The target, an RNA-binding protein from Bacillus sp. V3-13: MFSCHLLSTQQGLISDDIPKVVWDTAEPESIIDIIVKLNLLPSKGEARKMIQNGGIRVNGEKMNDIHSRIAVQGETIIQVGKRKFVKLLGNNQGVN

The starting binder: MKELVRRLRDIALNNSGAAARRAFEAAFAEFARDEGRDADELPDEFQREHDEMRADLRREIGPREFDRLKIRLTEILILFVELADERDRRRRAQ

Here is the predicted structure of the unmutated complex.
């Protein structure tokens, strides 16, 4: 069980205080559904507004289309606004 | 700010682990010595310059190679925000 991952905060650029969430499905999901599942915004309406205002990014890329879908298959960073970040930790085979 | 973004990109892409973090922090500290703006104003400007840097890099190396760097480039943004927030807290707490 002990492993190399315990050194990630010493070897990476960012601190380990950024929330990390295990993402257990490989199927593409709507960015709005992901945001609401993660409680990053309180509702789908708020998520749509934030996307339309350019405040949602996935791995640094703006999501301008409220119908965007993403497949989480590795590390994926969601950014909401200027200061809120969550890292999703995905698997190629989706685990429930 | 554009020069800082390029410098931080070069640090992040050419160094690893604690060395990258230390060099990043040193570059930020040098920038911040002459910077009077607080943490609320800096992220917007940094994001704009970072977006331009990403677009330039994608054109230079192509989308396939750029995709391999997306996480690392995003970590630059996160660390900048962390350092700007920490600086602001220290200034307000003194």
């Amino acid at each position: 069980m002990f492993s190399c991952h315990l050194l990630s905060t010493q070897q990476g650029l960012i601190s380990d205080d950024i929330p990390k969430v295990v993402w257990d499905t490989a199927e593409p999901e709507s960015i709005i559904d992901i945001i609401v599942k993660l409680n990053l915004l309180p509702s789908k309406g708020e998520a749509r507004k934030m996307i339309q205002n350019g405040g949602i990014r996935v791995n640094g890329e703006k999501m301008n289309d409220i119908h965007s879908r993403i497949a989480v298959q590795g590390e994926t960073i969601i950014q909401v606004g200027k200061r809120k970040f969550v890292k999703l930790l995905g698997n190629n085979q989706g685990v429930n | 700010m554009k020069e800082l973004v390029r410098r931080l990109r070069d640090i992040a892409l050419n160094n690893s682990g604690a060395a990258a973090r230390r060099a990043f922090e040193a570059a930020f500290a040098e920038f911040a010595r002459d910077e009077g703006r607080d943490a609320d104003e800096l992220p917007d400007e940094f994001q704009r310059e970072h977006d331009e840097m990403r677009a330039d890099l994608r054109r230079e190396i192509g989308p396939r190679e750029f995709d391999r760097l997306k996480i690392r480039l995003t970590e630059i943004l996160i660390l900048f925000v962390e350092l700007a927030d920490e600086r602001d807290r220290r200034r307000r707490a003194q």

The site spans target strands carrying R57, I77, Q79, F85 and K87, and loops carrying L13, I14, D17, I18, N59, K82 and R83. The helical binder meets it mainly with helices 3 and 4. Every structure here, and every gain, loss or tie, is computed rather than measured. Each candidate edits the running best, initially the starting binder, and is compared with it.

Is predicted binding stronger or weaker with R54F/I78Q? Much weaker, and no reliable pose emerges. In helix 3, binder R54 hydrogen-bonds to the target's N59 backbone and pairs with its E61. In helix 4, binder I78 lies against target I14, I18, I77 and F85. Losing the charge or putting an amide in that greasy patch could each be responsible.

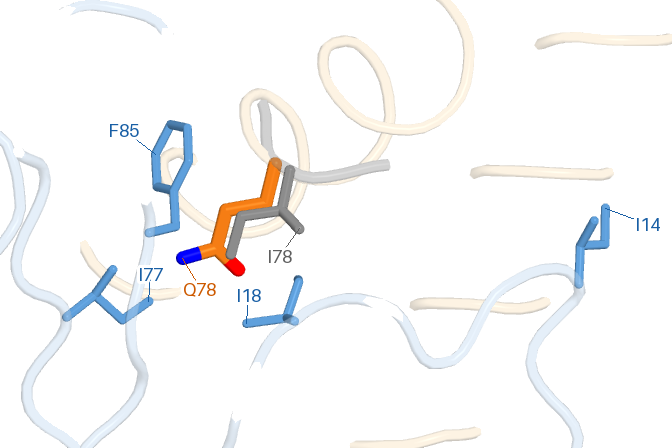
I78Q beside target I14, I18, I77 and F85, with the old side chain gray, the new one orange and the target's residues blue. The close-ups each come from a single predicted structure, whose polar contacts are dashed; the text goes by what most predictions agree on, which may be fewer bonds.

Would K70S/I71N be worth keeping? No, predicted binding declines. These helix 4 residues originally rest against target N59, E61 and E75. Their polar replacements hydrogen-bond to the target backbone at N59 and E75, but binder T74 loses its bonds to target N59 and G60. The new bonds apparently fail to repay what is lost.

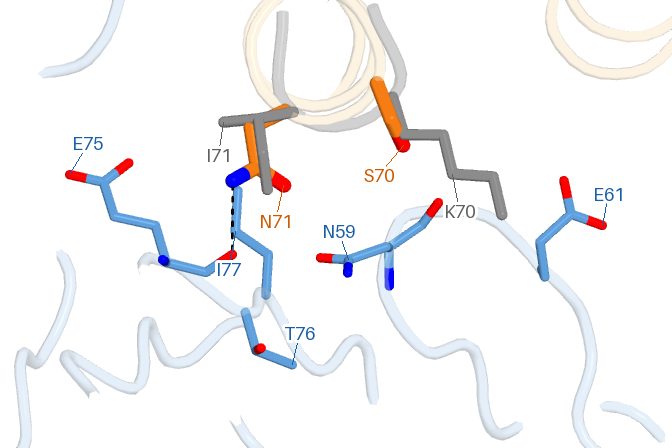
K70S/I71N with target N59, E61, E75 and I77.

What verdict does I71V alone earn? Neutral; modelled binding is flat. The shorter side chain still touches target E75 but no longer N59, a contact that seems dispensable. The running best keeps isoleucine.

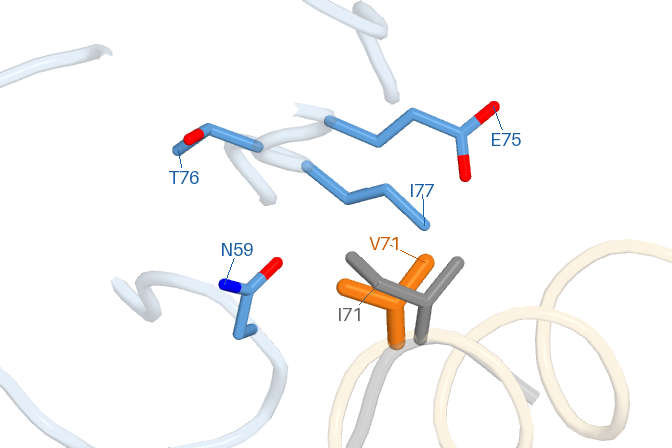
I71V with target N59, E75 and I77.

Stronger or weaker with I78F? Neither; the predictions are about equal. The ring keeps target I18 and F85 and reaches D17, giving up I14 and I77. As the pose shifts, binder D44 releases target K82 while binder D88 pairs with target R83. An aromatic ring evidently fits, but the edit is not adopted.

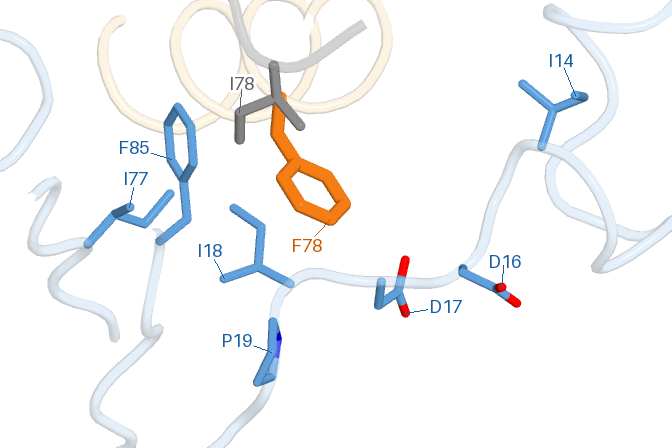
I78F with target I14, D17, I18, I77 and F85.

Is D44E/V81T worth adopting? No, computed binding falls sharply. In helix 3, binder D44 forms a salt bridge with target K82, which the longer glutamate loses. In helix 4, binder V81 leans on target R83, whereas threonine only grazes K82. The pose moves, and binder Q47 leaves target R57 and Q79. Charge alone appears insufficient at 44, though either edit may be to blame.

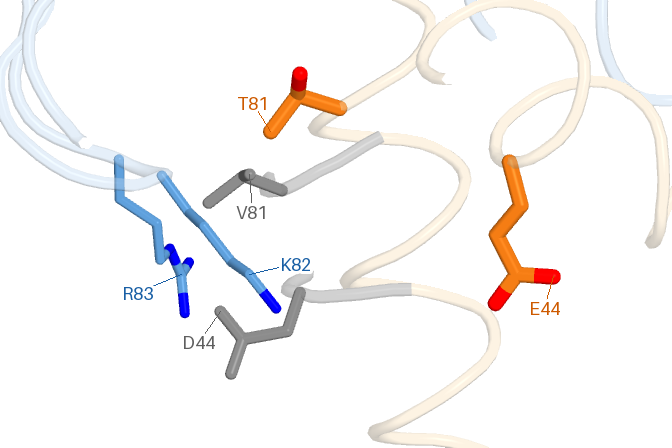
D44E/V81T with target K82 and R83.

How would you judge S16G? Neutral; predicted binding holds level. Neither residue at this binder loop position touches the target steadily, so there is probably little to lose. Serine stays.

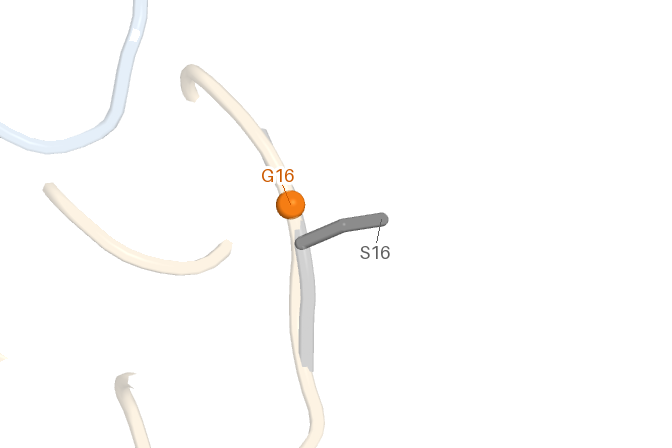
S16G, with no target residue near enough to draw.

Does E82P make binding stronger or weaker? Weaker, by prediction. Binder E82 sits near the like-charged target D17, but also hydrogen-bonds to target S15. Proline removes both interactions and, lacking a backbone NH, probably strains helix 4.

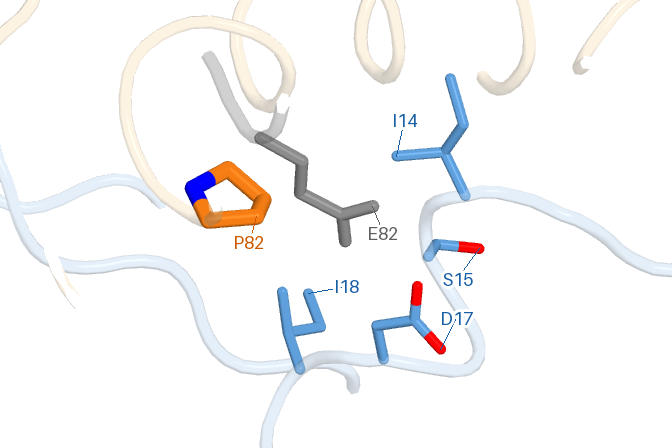
E82P with target S15 and D17.

Would G17N be worth keeping? No, modelled binding drops steeply. The binder's loop glycine only brushes target Q11 and G12. Asparagine presses against target L13 and I14, but binder D44 loses target K82 and binder Q47 loses target R57. Contact gained here seems to come at the expense of helix 3.

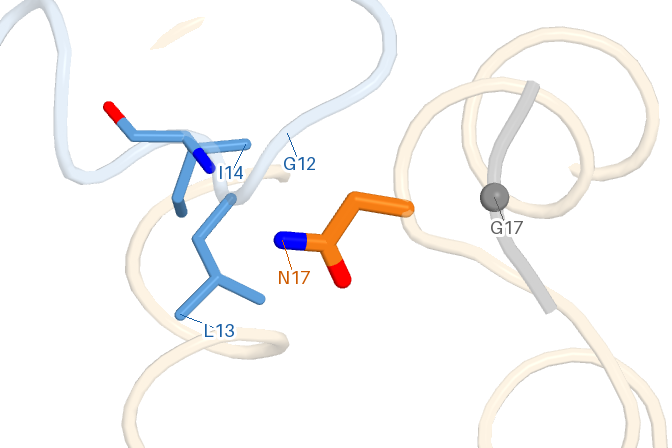
G17N with target G12, L13 and I14, the old binder laid onto the new pose.

What is the verdict on T74V/I78Y? Favourable; predicted binding goes up, and this candidate becomes the running best. In helix 4, valine gives up threonine's hydrogen bonds to the target's N59 and G60 backbone, keeps touching N59 and I77, and adds F85. Tyrosine lies against target D17, I18 and F85, as phenylalanine did, and also hydrogen-bonds to the D17 backbone. A more hydrophobic centre with a polar anchor at its edge is a plausible explanation, but neither edit is tested alone.

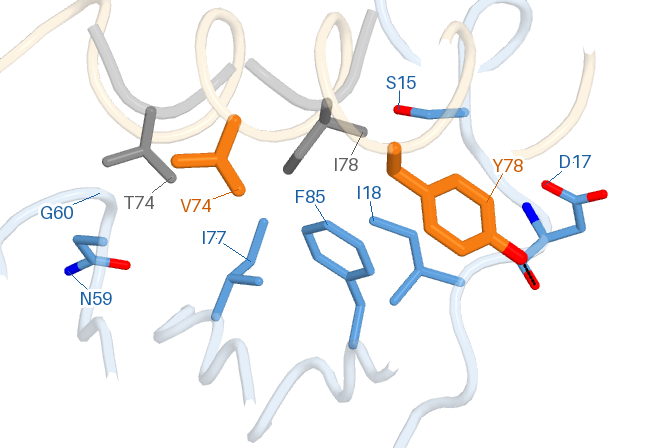
T74V/I78Y with target D17, I18, N59, I77 and F85.

Stronger or weaker with L77N? Weaker, in the model. Binder L77, in helix 4, rests on target F85, while asparagine hardly reaches it. The pose shifts, breaking the salt bridges from binder D40 and D44 to target R83 and K82. The target's ring likely needs a nonpolar neighbour.

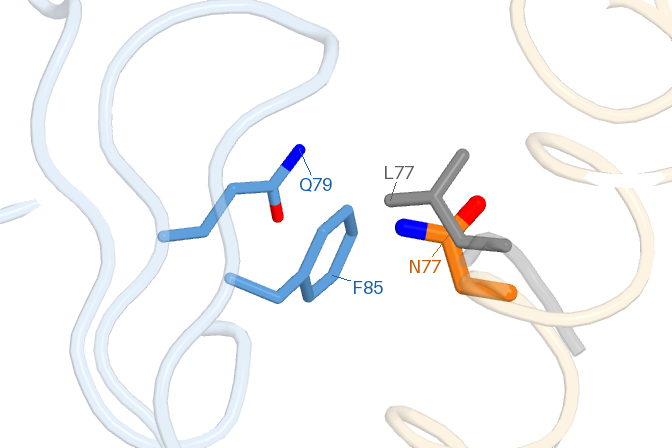
L77N with target Q79 and F85.

Should S16N/R58M be kept? No, predicted binding falls heavily, and the model finds no dependable pose. Beforehand, binder S16 just skims target Q10, and binder R58, in helix 3, has no lasting target contact. The contacts do not explain this result.

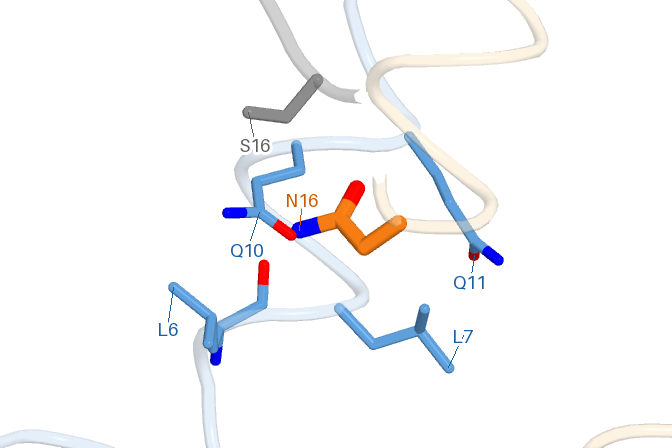
S16N near target L6, L7, Q10 and Q11, the variant laid onto the earlier design's pose.

What verdict would you give G17V? Unfavourable; computed binding goes down. Glycine lightly touches target L13, valine makes no stable contact, and the shifted binder loses the salt bridges of its D40 and D44. With asparagine also faring poorly, the loop may need glycine's small size or backbone freedom.

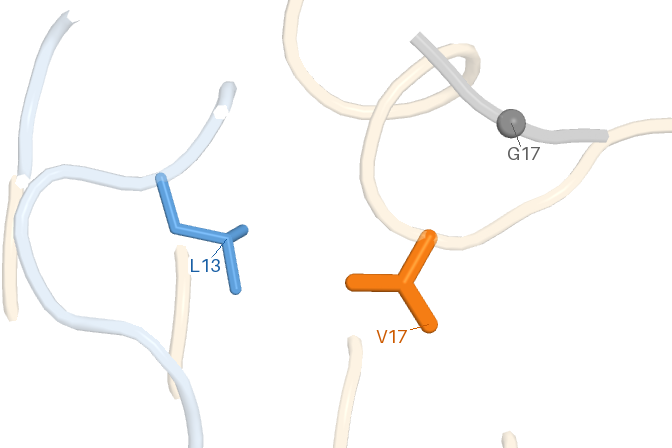
G17V with target L13, the old binder laid onto the new pose.

Is D51Y/K70R stronger or weaker? Far weaker, as predicted by the model. In helix 3, binder D51 trades its salt bridge with target R57 for tyrosine's hydrogen bonds to R57 and Q79, while binder R70 gains a salt bridge with target E61. Yet the pose moves, and binder D40 and D44 lose their partners. One or both larger side chains may push the binder out of register.

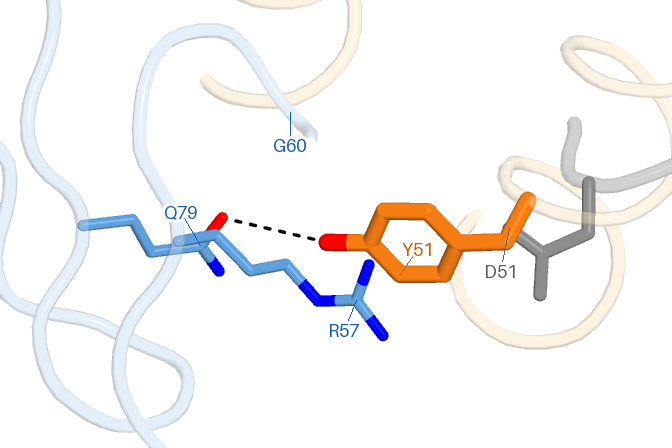
D51Y with target R57, G60 and Q79, the old binder laid onto the new pose.

Would P43I be worth adopting? Yes, predicted binding improves, making this the running best. The binder's helix 3 proline scarcely meets target K82 and R83, whereas isoleucine sits against K82. The pose adjusts: binder D44 stops packing against K82 but keeps its salt bridge, and binder D85 settles against target R83. Isoleucine probably covers the lysine's hydrocarbon stem, and removing proline may also steady the helix.

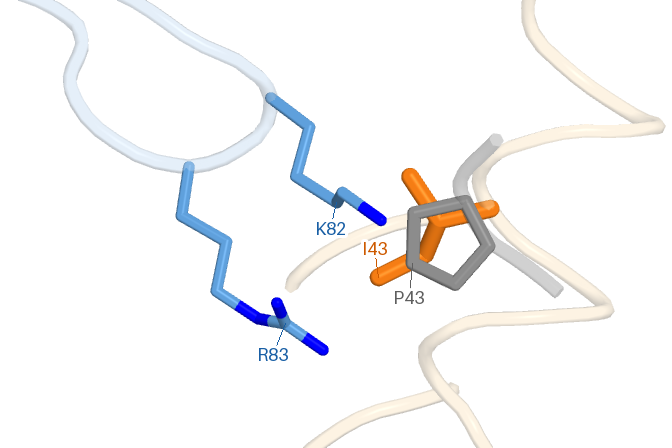
P43I with target K82 and R83.

How does R21Y/I71V fare? Neutrally; modelled binding hardly moves. In helix 2, binder R21 touches target I14 and pairs with target D17, and tyrosine does neither. Binder V71 keeps target I77 and exchanges N59 for E75. Both positions look tolerant, and neither edit is carried forward.

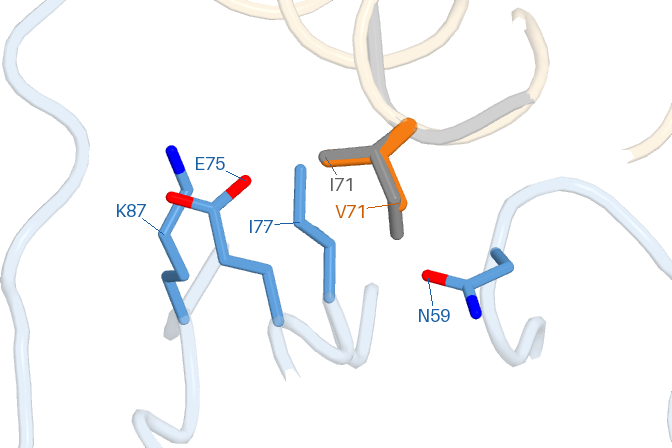
I71V with target N59, E75 and I77, the old binder laid onto the new pose.

Stronger or weaker with A12Y/Y78L? The prediction is much weaker, with no trustworthy pose. Binder A12, in helix 1, barely reaches target I14, so tyrosine may crowd that spot. Leucine at binder 78 cannot supply the ring or the hydrogen bond to target D17. The similar isoleucine supports a pose in the starting binder, however, so lost aromaticity need not be the cause.

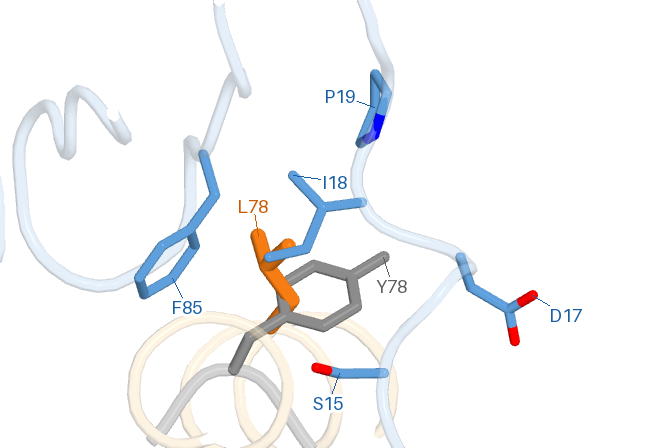
Y78L with target D17, I18 and F85, the variant laid onto the earlier design's pose.

Is R21E worth keeping? Not especially; predicted binding barely changes. Reversing the binder's charge gives up target I14 and the salt bridge with D17, and glutamate meets target L6 in a shifted pose. As with tyrosine, that bridge appears expendable, and the running best stands.

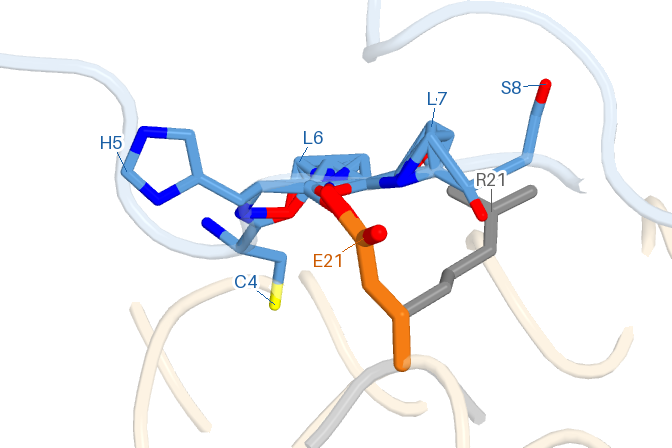
R21E with target C4, H5, L6, L7 and S8, the old binder laid onto the new pose.

The best design overall carries P43I/T74V/I78Y. It is predicted to bind far better than the start, through a confidently modelled interface.

Its sequence: MKELVRRLRDIALNNSGAAARRAFEAAFAEFARDEGRDADELIDEFQREHDEMRADLRREIGPREFDRLKIRLVEILYLFVELADERDRRRRAQ

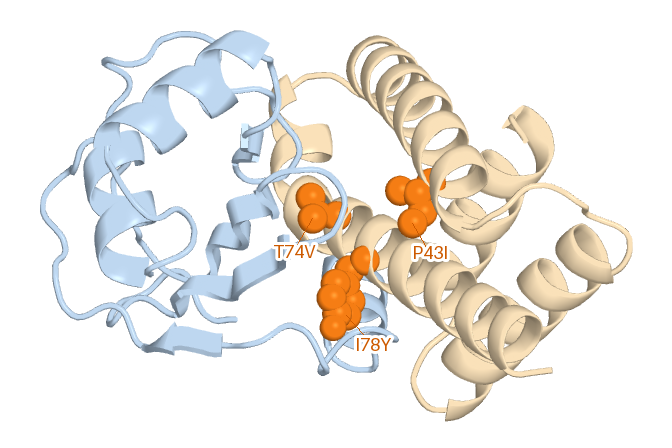
The whole final complex, with the target pale blue, the binder pale orange and the side chains changed from the start as orange spheres.

The predictions favour a hydrophobic helix 4 face over target I18, I77 and F85: leucine at binder 77, and valine at 74 together with a tyrosine at 78 that bonds to the target's D17 backbone. They also favour isoleucine at binder 43 against target K82, with aspartates at binder 40, 44, 51 and 85 facing target K82, R83 and R57, and binder Q47 bonding to target Q79. Binder 21 tolerates varied chemistry, and 71 accepts isoleucine or valine.

They argue against replacing binder G17, putting proline at 82, or making 77 polar. Polar edits at 70 and 71 together, and the paired edits that remove binder D44, D51 or R54, also score poorly, though the blame is unresolved. Above all, the models discourage buying a local contact at the cost of the salt bridges to target K82 and R83.